# Antibody variants against ribosomal protein eL20

An arginine stands out on a β-strand of the target, large ribosomal subunit protein eL20 from Methanomethylophilaceae, at a site otherwise rich in acidic side chains. The binder is an antibody Fv. All structures and outcomes here are computed predictions, not measurements.

Target sequence: MKAFRITGTYANPRKRQDFSIEMSGIDEVAVREKALSTLGSKHKLKRREIEIESIVEVPRDQVQSHVVQYEIGE

Starting design: VH: EVQLQQSGPELVKPGASVKVSCKASGYTSTSLAMYWVKQNHGESLEWIAYINLDTGRTFYNQKFQGKATVTLDKSSSTAFMHLNSLTSEDSAVYYCARRYSNYLFWGQGTLVTVSA VL: QAVVTQESALTTSPGETVTLTCRSSTGTVKGLRDTNWVQEKPDHLFSGLIGVNGVRSPGVPARFSGSLTGDKAVLTITGAQTEDEAIYFCALPYSRRLVFGGGTKLTVL

Predicted starting complex, target first:
């Protein structure tokens, strides 16, 4: 289980919103799907309304999210 | 084995236009940002534009607004940068660069020479 | 608008350890973790060396390492070799933008 930072934009009626989130997953493909699902549910967006710009692996000591820190374990 | 292959050098007259291509091979779908970069006289680097390789959405450096237009042909995995109304100041090497995970891959560069 | 500053030139000798620095005018430690290091060799050959969070690009020799020190991103070449003579740029991504330093010309004598 690895930590990733996902960045991109999503649609908003006034203007597109930037996002930067951390997520755990086994690889970049898994975290891409997790990010699309989470953002879609949270902001009531269709997948085509979300644009992923980058997915980068984050070393354990650089993870900011306490939830992600817990999910990647000891 | 991700590679970026750019089109060959261009020699053109002032006022002309050029279209530089950048084809991705060995493509992966994990990170989709591509950047266009100008290497100026004196070897400084300047960011021109961004394009998302999934959506084709673009974002430009204000300095290059109206000068550069970036497009994507998804079927051929090829991005294009069109430079219009060329002057001698546009003579440079132009690069595409693509994010792969945590680092950037670079194309080999395209020399554009604007000469009267 | 961010200004990214690098040493203009450095000279070293084979076998020495040399450090190159990259500093941003808006330079938070957090933003500097995203620094990319790029090597330009003759004939405009650009190669990515170090990416976000200090990750080394595939095929890059282990003598190249990236780190953060105070308000600077640092590229370290441990045991410089003559083929390391090149121009080194740092690049800071800010979302869809990419800001470059002026480049450091490294001479290995």
């Amino acid at each position: 289980m690895k930590a990733f930072r996902i960045t991109g934009t999503y649609a908003n009626p006034r203007k597109r919103q930037d996002f930067s989130i951390e997520m755990s997953g086994i690889d970049e493909v898994a975290v891409r799907e997790k990010a699309l699902s989470t953002l879609g549910s949270k902001h009531k967006l269709k997948r085509r309304e979300i644009e992923i710009e980058s997915i980068v692996e984050v070393p354990r000591d650089q993870v900011q999210s306490h939830v992600v820190q817990y999910e990647i374990g000891e | 084995e991700v590679q970026l292959q750019q089109s060959g050098p261009e020699l053109v007259k002032p006022g002309a236009s050029v279209k530089v291509s950048c084809k991705a091979s060995g493509y992966t779908s994990t990170s989709l940002a591509m950047y266009w970069v100008k290497q100026n006289h004196g070897e400084s680097l300047e960011w021109i534009a961004y394009i998302n390789l999934d959506t084709g959405r673009t974002f430009y450096n204000q300095k290059f607004q109206g000068k550069a237009t970036v497009t994507l042909d998804k079927s051929s995995s090829t991005a294009f940068m069109h430079l219009n109304s060329l002057t001698s100041e546009d003579s440079a090497v132009y690069y595409c660069a693509r994010r792969y995970s945590n680092y950037l891959f670079w194309g080999q560069g395209t020399l554009v020479t604007v000469s009267a | 608008q961010a200004v990214v500053t690098q040493e203009s030139a450095l000279t070293t000798s084979p076998g020495e350890t040399v450090t190159l620095t990259c500093r941003s005018s808006t330079g938070t430690v957090k933003g500097l973790r995203d620094t990319n290091w790029v090597q330009e060799k003759p004939d405009h050959l650009f190669s990515g060396l170090i990416g976000v969070n200090g990750v080394r690009s595939p095929g890059v020799p282990a003598r190249f390492s990236g780190s953060l020190t105070g308000d600077k991103a640092v590229l370290t070449i441990t045991g410089a070799q003559t083929e390391d003579e090149a121009i080194y740029f740092c690049a800071l991504p800010y979302s869809r933008r990419l800001v470059f330093g002026g480049g450091t010309k490294l001479t290995v004598l």

Numbering is sequential along each chain and follows no antibody scheme. Each variant is built on and compared with the working design, the best so far.

## 1. Light-chain D34F

With D34F, the predicted interface is worse than the starting design's. Light-chain Asp34, in CDR-L1, forms a salt bridge with target Arg5. Phenylalanine cannot pair with that charge, which may explain why the variant has no reliable placement on the target. Aspartate stays.

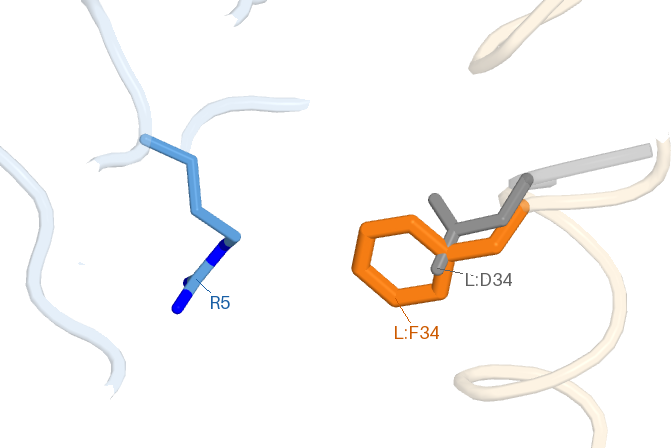
Light-chain D34F beside target Arg5, with the old side chain gray, the new one orange and the target blue. Here and below, any dashes link polar atoms that lie close in one sampled model; the text follows the consensus of the predictions, so the two can differ.

## 2. Heavy-chain S29D + light-chain T35L + N53S

Carrying S29D + T35L + N53S, the binder is predicted to interact more weakly. Light-chain Asn53, in CDR-L2, hydrogen-bonds to the backbone of target Glu57 and rests against target Pro59 and Gln62; the shorter serine keeps none of this. Before and after, heavy-chain position 29 only grazes target Arg32, and light-chain position 35 has no lasting contact. Heavy-chain hydrogen bonds to target Glu28 and Ile55 also disappear. No single edit can be blamed, and none is kept.

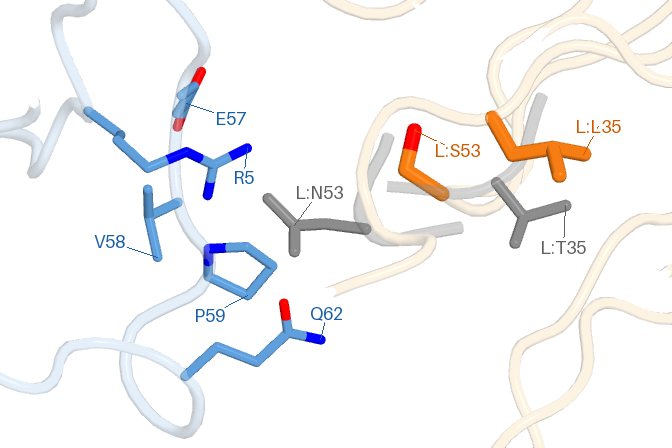
Light-chain N53S + T35L with target Glu57, Pro59 and Gln62.

## 3. Heavy-chain S29L + light-chain N53E + V55K

According to the prediction, S29L + N53E + V55K binds better than the working design. Light-chain Glu53 trades the asparagine's backbone hydrogen bond for a salt bridge with target Arg5, while staying against target Pro59. Light-chain Lys55 pairs with target Glu57, where valine had no regular partner. Heavy-chain Leu29, like serine, only brushes target Arg32.

Charge matching across CDR-L2 is a plausible reason, though this variant cannot separate the edits. All three are carried forward.

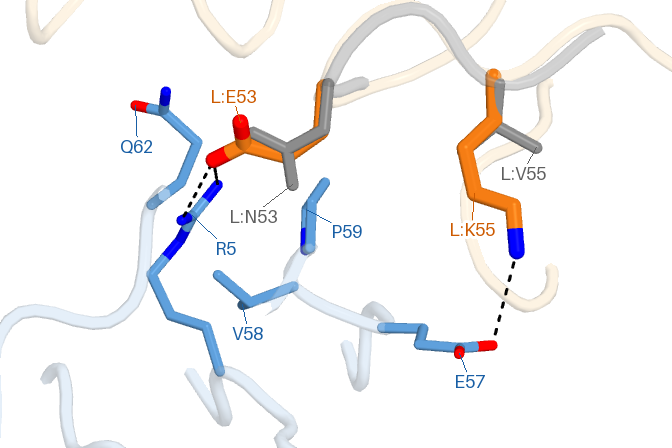
Light-chain N53E + V55K with target Arg5, Glu57 and Pro59.

## 4. Light-chain L32S

L32S appears to impair predicted binding. Neither side chain at this CDR-L1 position holds a contact with the target, and light-chain Arg96 even gains packing against target Glu53. The contacts do not explain the result. Leucine stays.

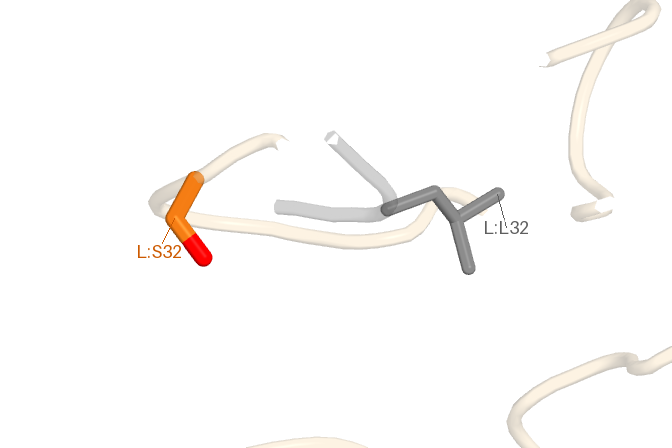
Light-chain L32S, with the old binder laid onto the new pose and no target residue close enough to draw.

## 5. Heavy-chain N102I

The computed interface for N102I is far worse than the working design's. Heavy-chain Asn102, in CDR-H3, lies against target Val56 and hydrogen-bonds to the backbone of target Glu57. Isoleucine has no polar group and hardly reaches that valine. New contacts form elsewhere, but light-chain Lys55 and Arg96 lose their salt bridges to target Glu57 and Glu53, respectively. The asparagine may therefore help seat both chains, and it is retained.

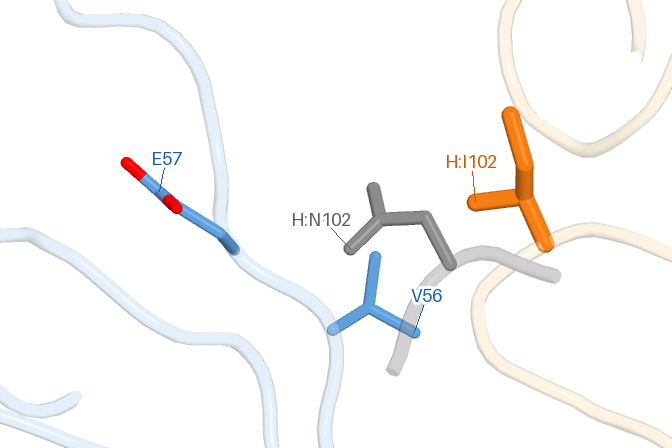
Heavy-chain N102I with target Val56 and Glu57.

## 6. Light-chain R96I

With R96I, the modelled interaction is far weaker. Light-chain Arg96, in CDR-L3, bridges target Asp18 and Glu53, a job suited to its long, positively charged side chain. Isoleucine offers neither reach nor charge, probably the reason no dependable pose emerges. Arginine stays.

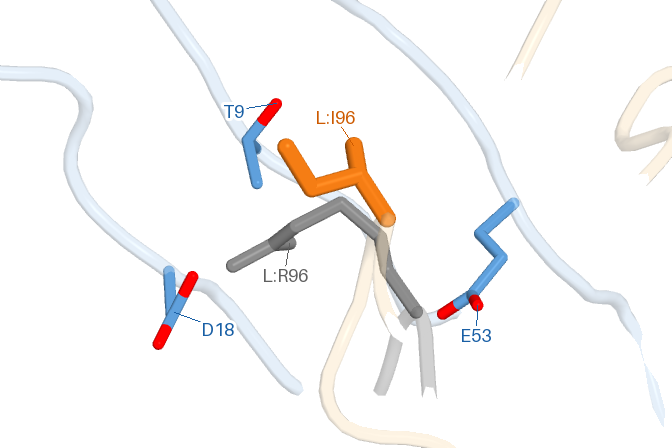
Light-chain R96I with target Thr9, Asp18 and Glu53.

## 7. Light-chain P93R

The prediction suggests that P93R probably binds worse. Light-chain Pro93, in CDR-L3, makes no consistent contact. The new arginine pairs with target Glu53, but light-chain Arg96 loses its bridge to target Asp18. The arginines may compete for one acidic patch. Proline is kept.

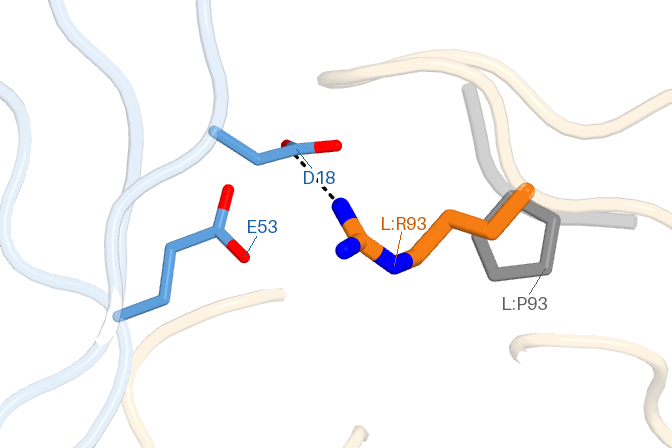
Light-chain P93R with target Asp18 and Glu53, the old binder laid onto the new pose.

## 8. Light-chain E53T

E53T appears to weaken modelled binding. Threonine keeps the contact with target Pro59 and adds packing and a backbone hydrogen bond with target Gln62, but gives up the salt bridge to target Arg5. The charge pair seems worth more than these neutral contacts, so glutamate stays.

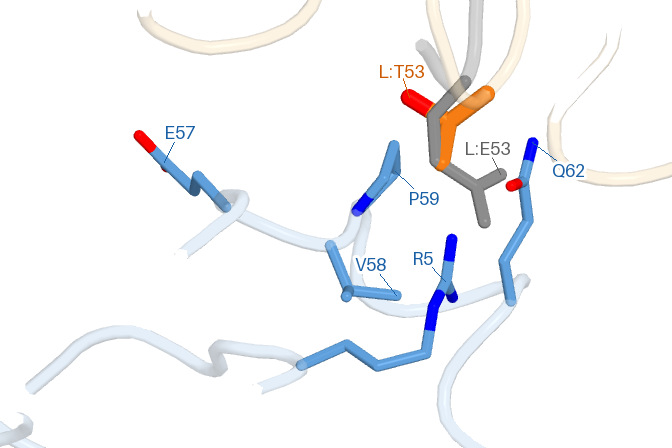
Light-chain E53T with target Arg5, Pro59 and Gln62.

## 9. Heavy-chain N102D

For N102D, the predicted interface is far worse, and the binder's placement becomes uncertain. Aspartate matches asparagine in size, but its side chain cannot donate a hydrogen bond to the backbone of target Glu57. It also brings negative charge toward an acidic residue. Either could explain the loss, and the edit is dropped.

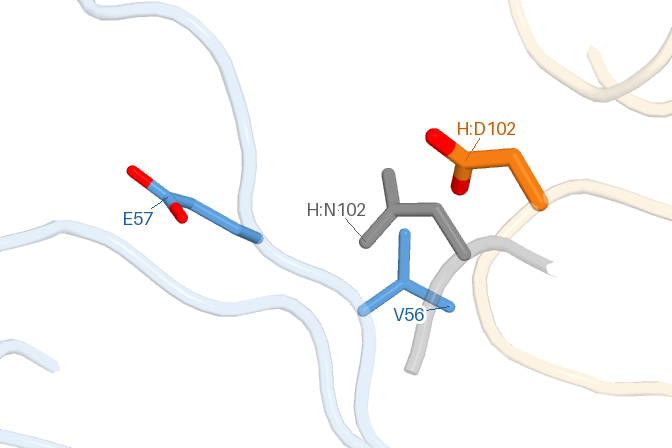
Heavy-chain N102D with target Val56 and Glu57.

## 10. Heavy-chain N102Q

Carrying N102Q, the binder is expected to hold the target far more weakly. Glutamine keeps the amide, yet misses the backbone of target Glu57 and only skims target Val56. The CDR-L2 salt bridges to target Arg5 and Glu57 vanish too. One extra methylene seems enough to spoil the fit, so asparagine remains.

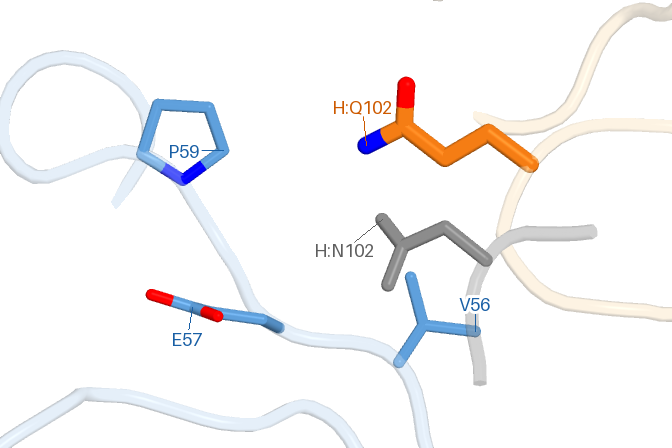
Heavy-chain N102Q with target Val56, Glu57 and Pro59.

## 11. Light-chain S95T

In the prediction, S95T binds about as well as the working design. Both small hydroxyl side chains sit in CDR-L3 at the fringe of target Asp18 and Glu53. Light-chain Arg96 gains packing on that glutamate without evident benefit. Serine stays.

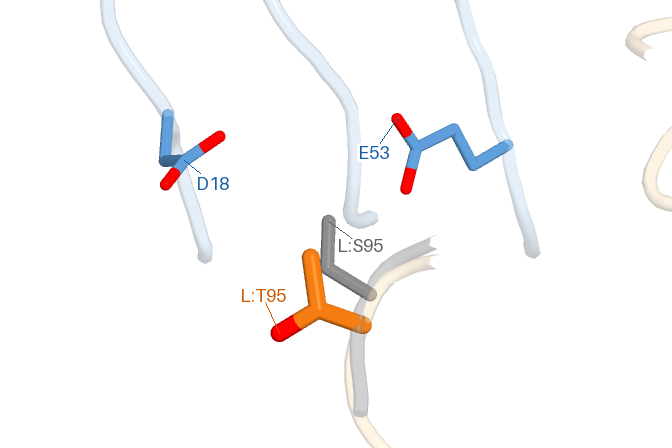
Light-chain S95T with target Asp18 and Glu53.

## 12. Light-chain K55N

K55N appears to impair computed binding severely. The shorter, neutral asparagine loses lysine's salt bridge to target Glu57 and finds no replacement. Heavy-chain Asn102 also comes away from target Val56, while light-chain Glu53 gains contact with target Gln62. This points to a need for a long, positive side chain, and lysine is retained.

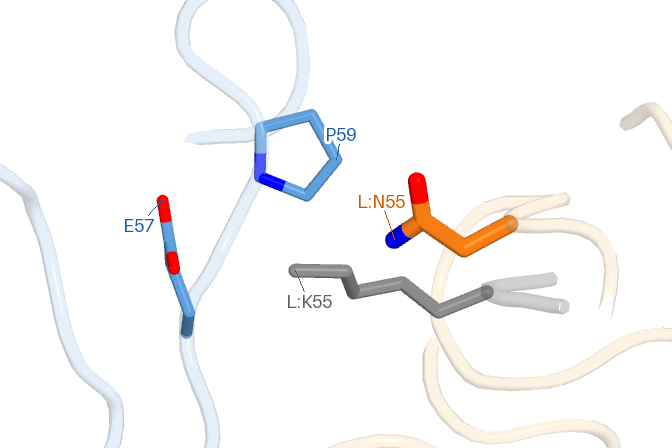
Light-chain K55N with target Glu57 and Pro59.

## 13. Heavy-chain Y27N

The predicted interface for Y27N is better than the working design's. Neither tyrosine nor asparagine at this CDR-H1 position engages the target consistently, so the contacts offer no explanation. The edit joins the working design.

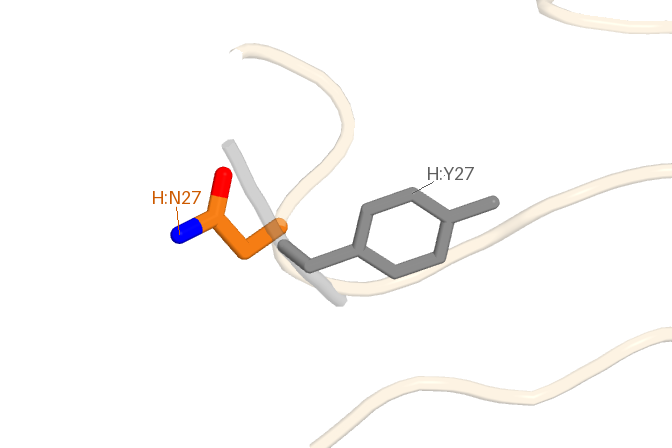
Heavy-chain Y27N, with no target residue near enough to draw.

## 14. Heavy-chain L32P

With L32P, the binder forms a stronger predicted interaction. Heavy-chain Leu32, in CDR-H1, lies against target Ile52 and Glu53; proline keeps only the latter contact. Heavy-chain Leu29 and Thr30 now settle against target Arg32, the leucine adding a backbone hydrogen bond. In exchange, heavy-chain Ala33 loses its backbone pairing with target Glu53, and heavy-chain Tyr50 leaves target Glu51 and Glu53.

Proline restricts the backbone and may favor a loop shape that meets the target's helix. It is carried forward.

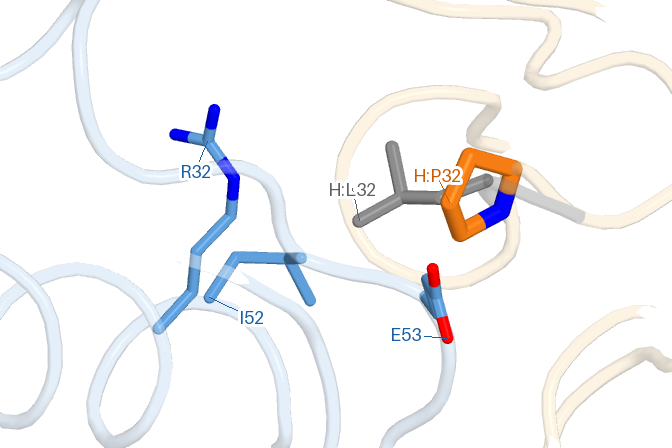
Heavy-chain L32P with target Arg32, Ile52 and Glu53.

## 15. Heavy-chain A33Y

According to the prediction, A33Y binds far worse. Heavy-chain Ala33, in CDR-H1, makes only glancing contact with target Glu53, and with tyrosine there is no convincing bound arrangement. The aromatic ring probably lacks room beside the target's strand. Alanine stays.

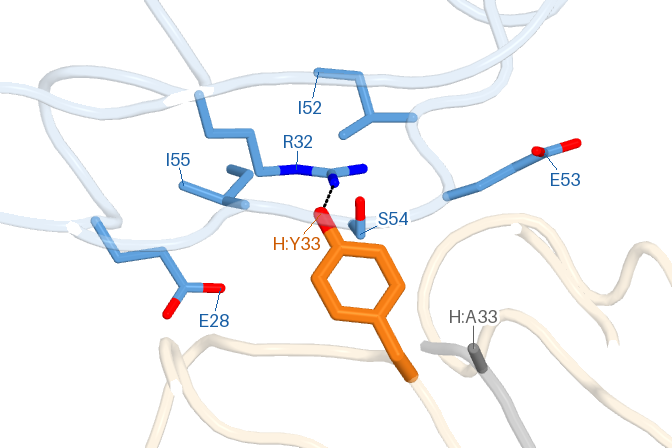
Heavy-chain A33Y with target Ile52, Glu53, Ser54 and Ile55.

## 16. Light-chain R33P

R33P appears to reduce modelled binding sharply. Light-chain Arg33, in CDR-L1, sits near the like charge of target Arg5 but hydrogen-bonds to the backbone of target Gln62. Proline does neither. Heavy-chain Arg99 gains contact with target Ser54, but light-chain Glu53 loses target Arg5, light-chain Val52 loses target Val56, and heavy-chain Ser101 loses target Glu28. The missing hydrogen bond or a distorted loop may outweigh any relief from repulsion. Arginine is kept.

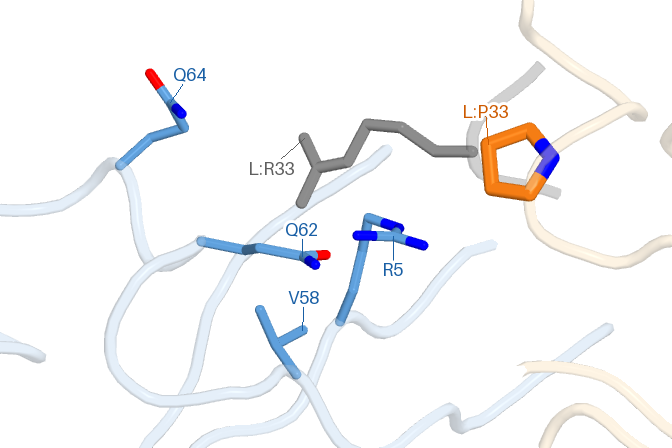
Light-chain R33P with target Arg5 and Gln62.

## 17. Heavy-chain L29Y + N102G + light-chain R96I

The computed interface for L29Y + N102G + R96I is far worse, with no trustworthy pose. The replaced residues served separate parts of the target: leucine at Arg32, asparagine at Val56 and Glu57, and arginine at Asp18 and Glu53. Light-chain R96I is very damaging alone and could suffice, so the effects of the other edits are unknown. None is kept.

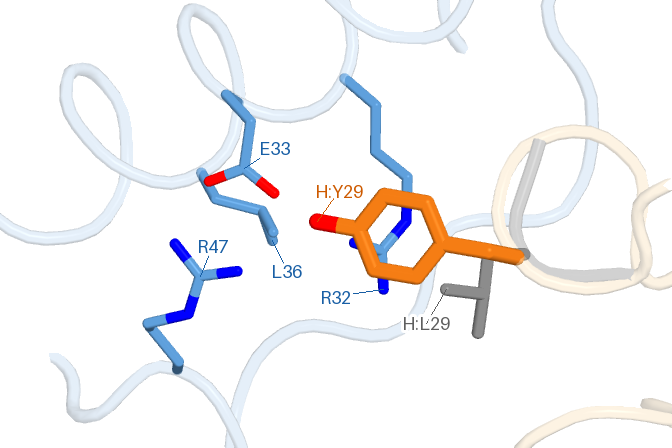
Heavy-chain L29Y with target Arg32, Glu33, Leu36 and Arg47, the variant laid onto the earlier design's pose.

## 18. Heavy-chain L29S + light-chain E53N + K55V

Carrying L29S + E53N + K55V, which reverses variant 3, the binder has a far weaker predicted interaction. Heavy-chain Ser29 keeps leucine's contacts with target Arg32. Light-chain Asn53 regains its hydrogen bond to the backbone of target Glu57, but the CDR-L2 salt bridges are gone. Contacts elsewhere with target Glu28, Val56 and Gln62 also lapse. Given variants 8 and 12, the missing charges are the likeliest cause. The working design stands.

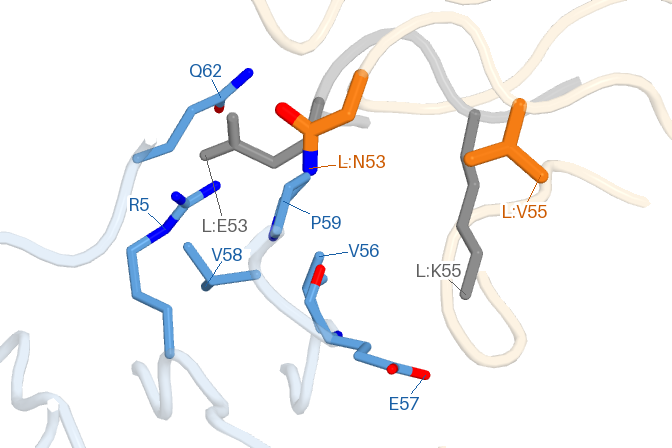
Light-chain E53N + K55V with target Arg5, Glu57 and Pro59.

## Final design

The best design is variant 14, whose predicted binding is far better than the start's and whose interface is confidently modelled. It carries heavy-chain Y27N + S29L + L32P and light-chain N53E + V55K.

Final sequence: VH: EVQLQQSGPELVKPGASVKVSCKASGNTLTSPAMYWVKQNHGESLEWIAYINLDTGRTFYNQKFQGKATVTLDKSSSTAFMHLNSLTSEDSAVYYCARRYSNYLFWGQGTLVTVSA VL: QAVVTQESALTTSPGETVTLTCRSSTGTVKGLRDTNWVQEKPDHLFSGLIGVEGKRSPGVPARFSGSLTGDKAVLTITGAQTEDEAIYFCALPYSRRLVFGGGTKLTVL

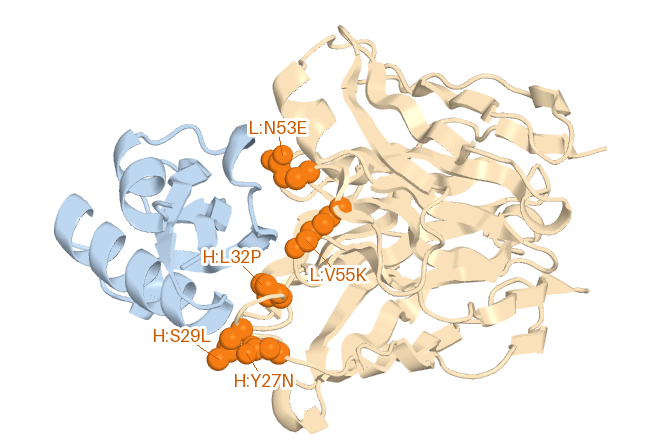
The whole final complex, with the target pale blue, the binder pale orange and side chains that differ from the start as orange spheres.

## What the target wants from a binder

The predictions favor a light chain that matches the target's charges locally. Acidic light-chain Asp34 and Glu53 meet target Arg5, light-chain Lys55 reaches target Glu57, and light-chain Arg96 spans target Asp18 and Glu53.

On the heavy chain, they favor asparagine at position 102, whose short amide meets the target's backbone, along with proline at 32 and a small residue at 33. Heavy-chain Asn27 is preferred to tyrosine for unexplained reasons. In CDR-H2, heavy-chain Asn52, Thr55 and Arg57 surround target Glu51, and heavy-chain Asp54 pairs with target Arg32, though no variant tests these.

The predictions disfavor neutral replacements for the light-chain salt bridges, bulk at heavy-chain position 33, and even close relatives of heavy-chain Asn102. On the light chain, they also count against serine at 32, proline at 33 and probably an extra arginine at 93.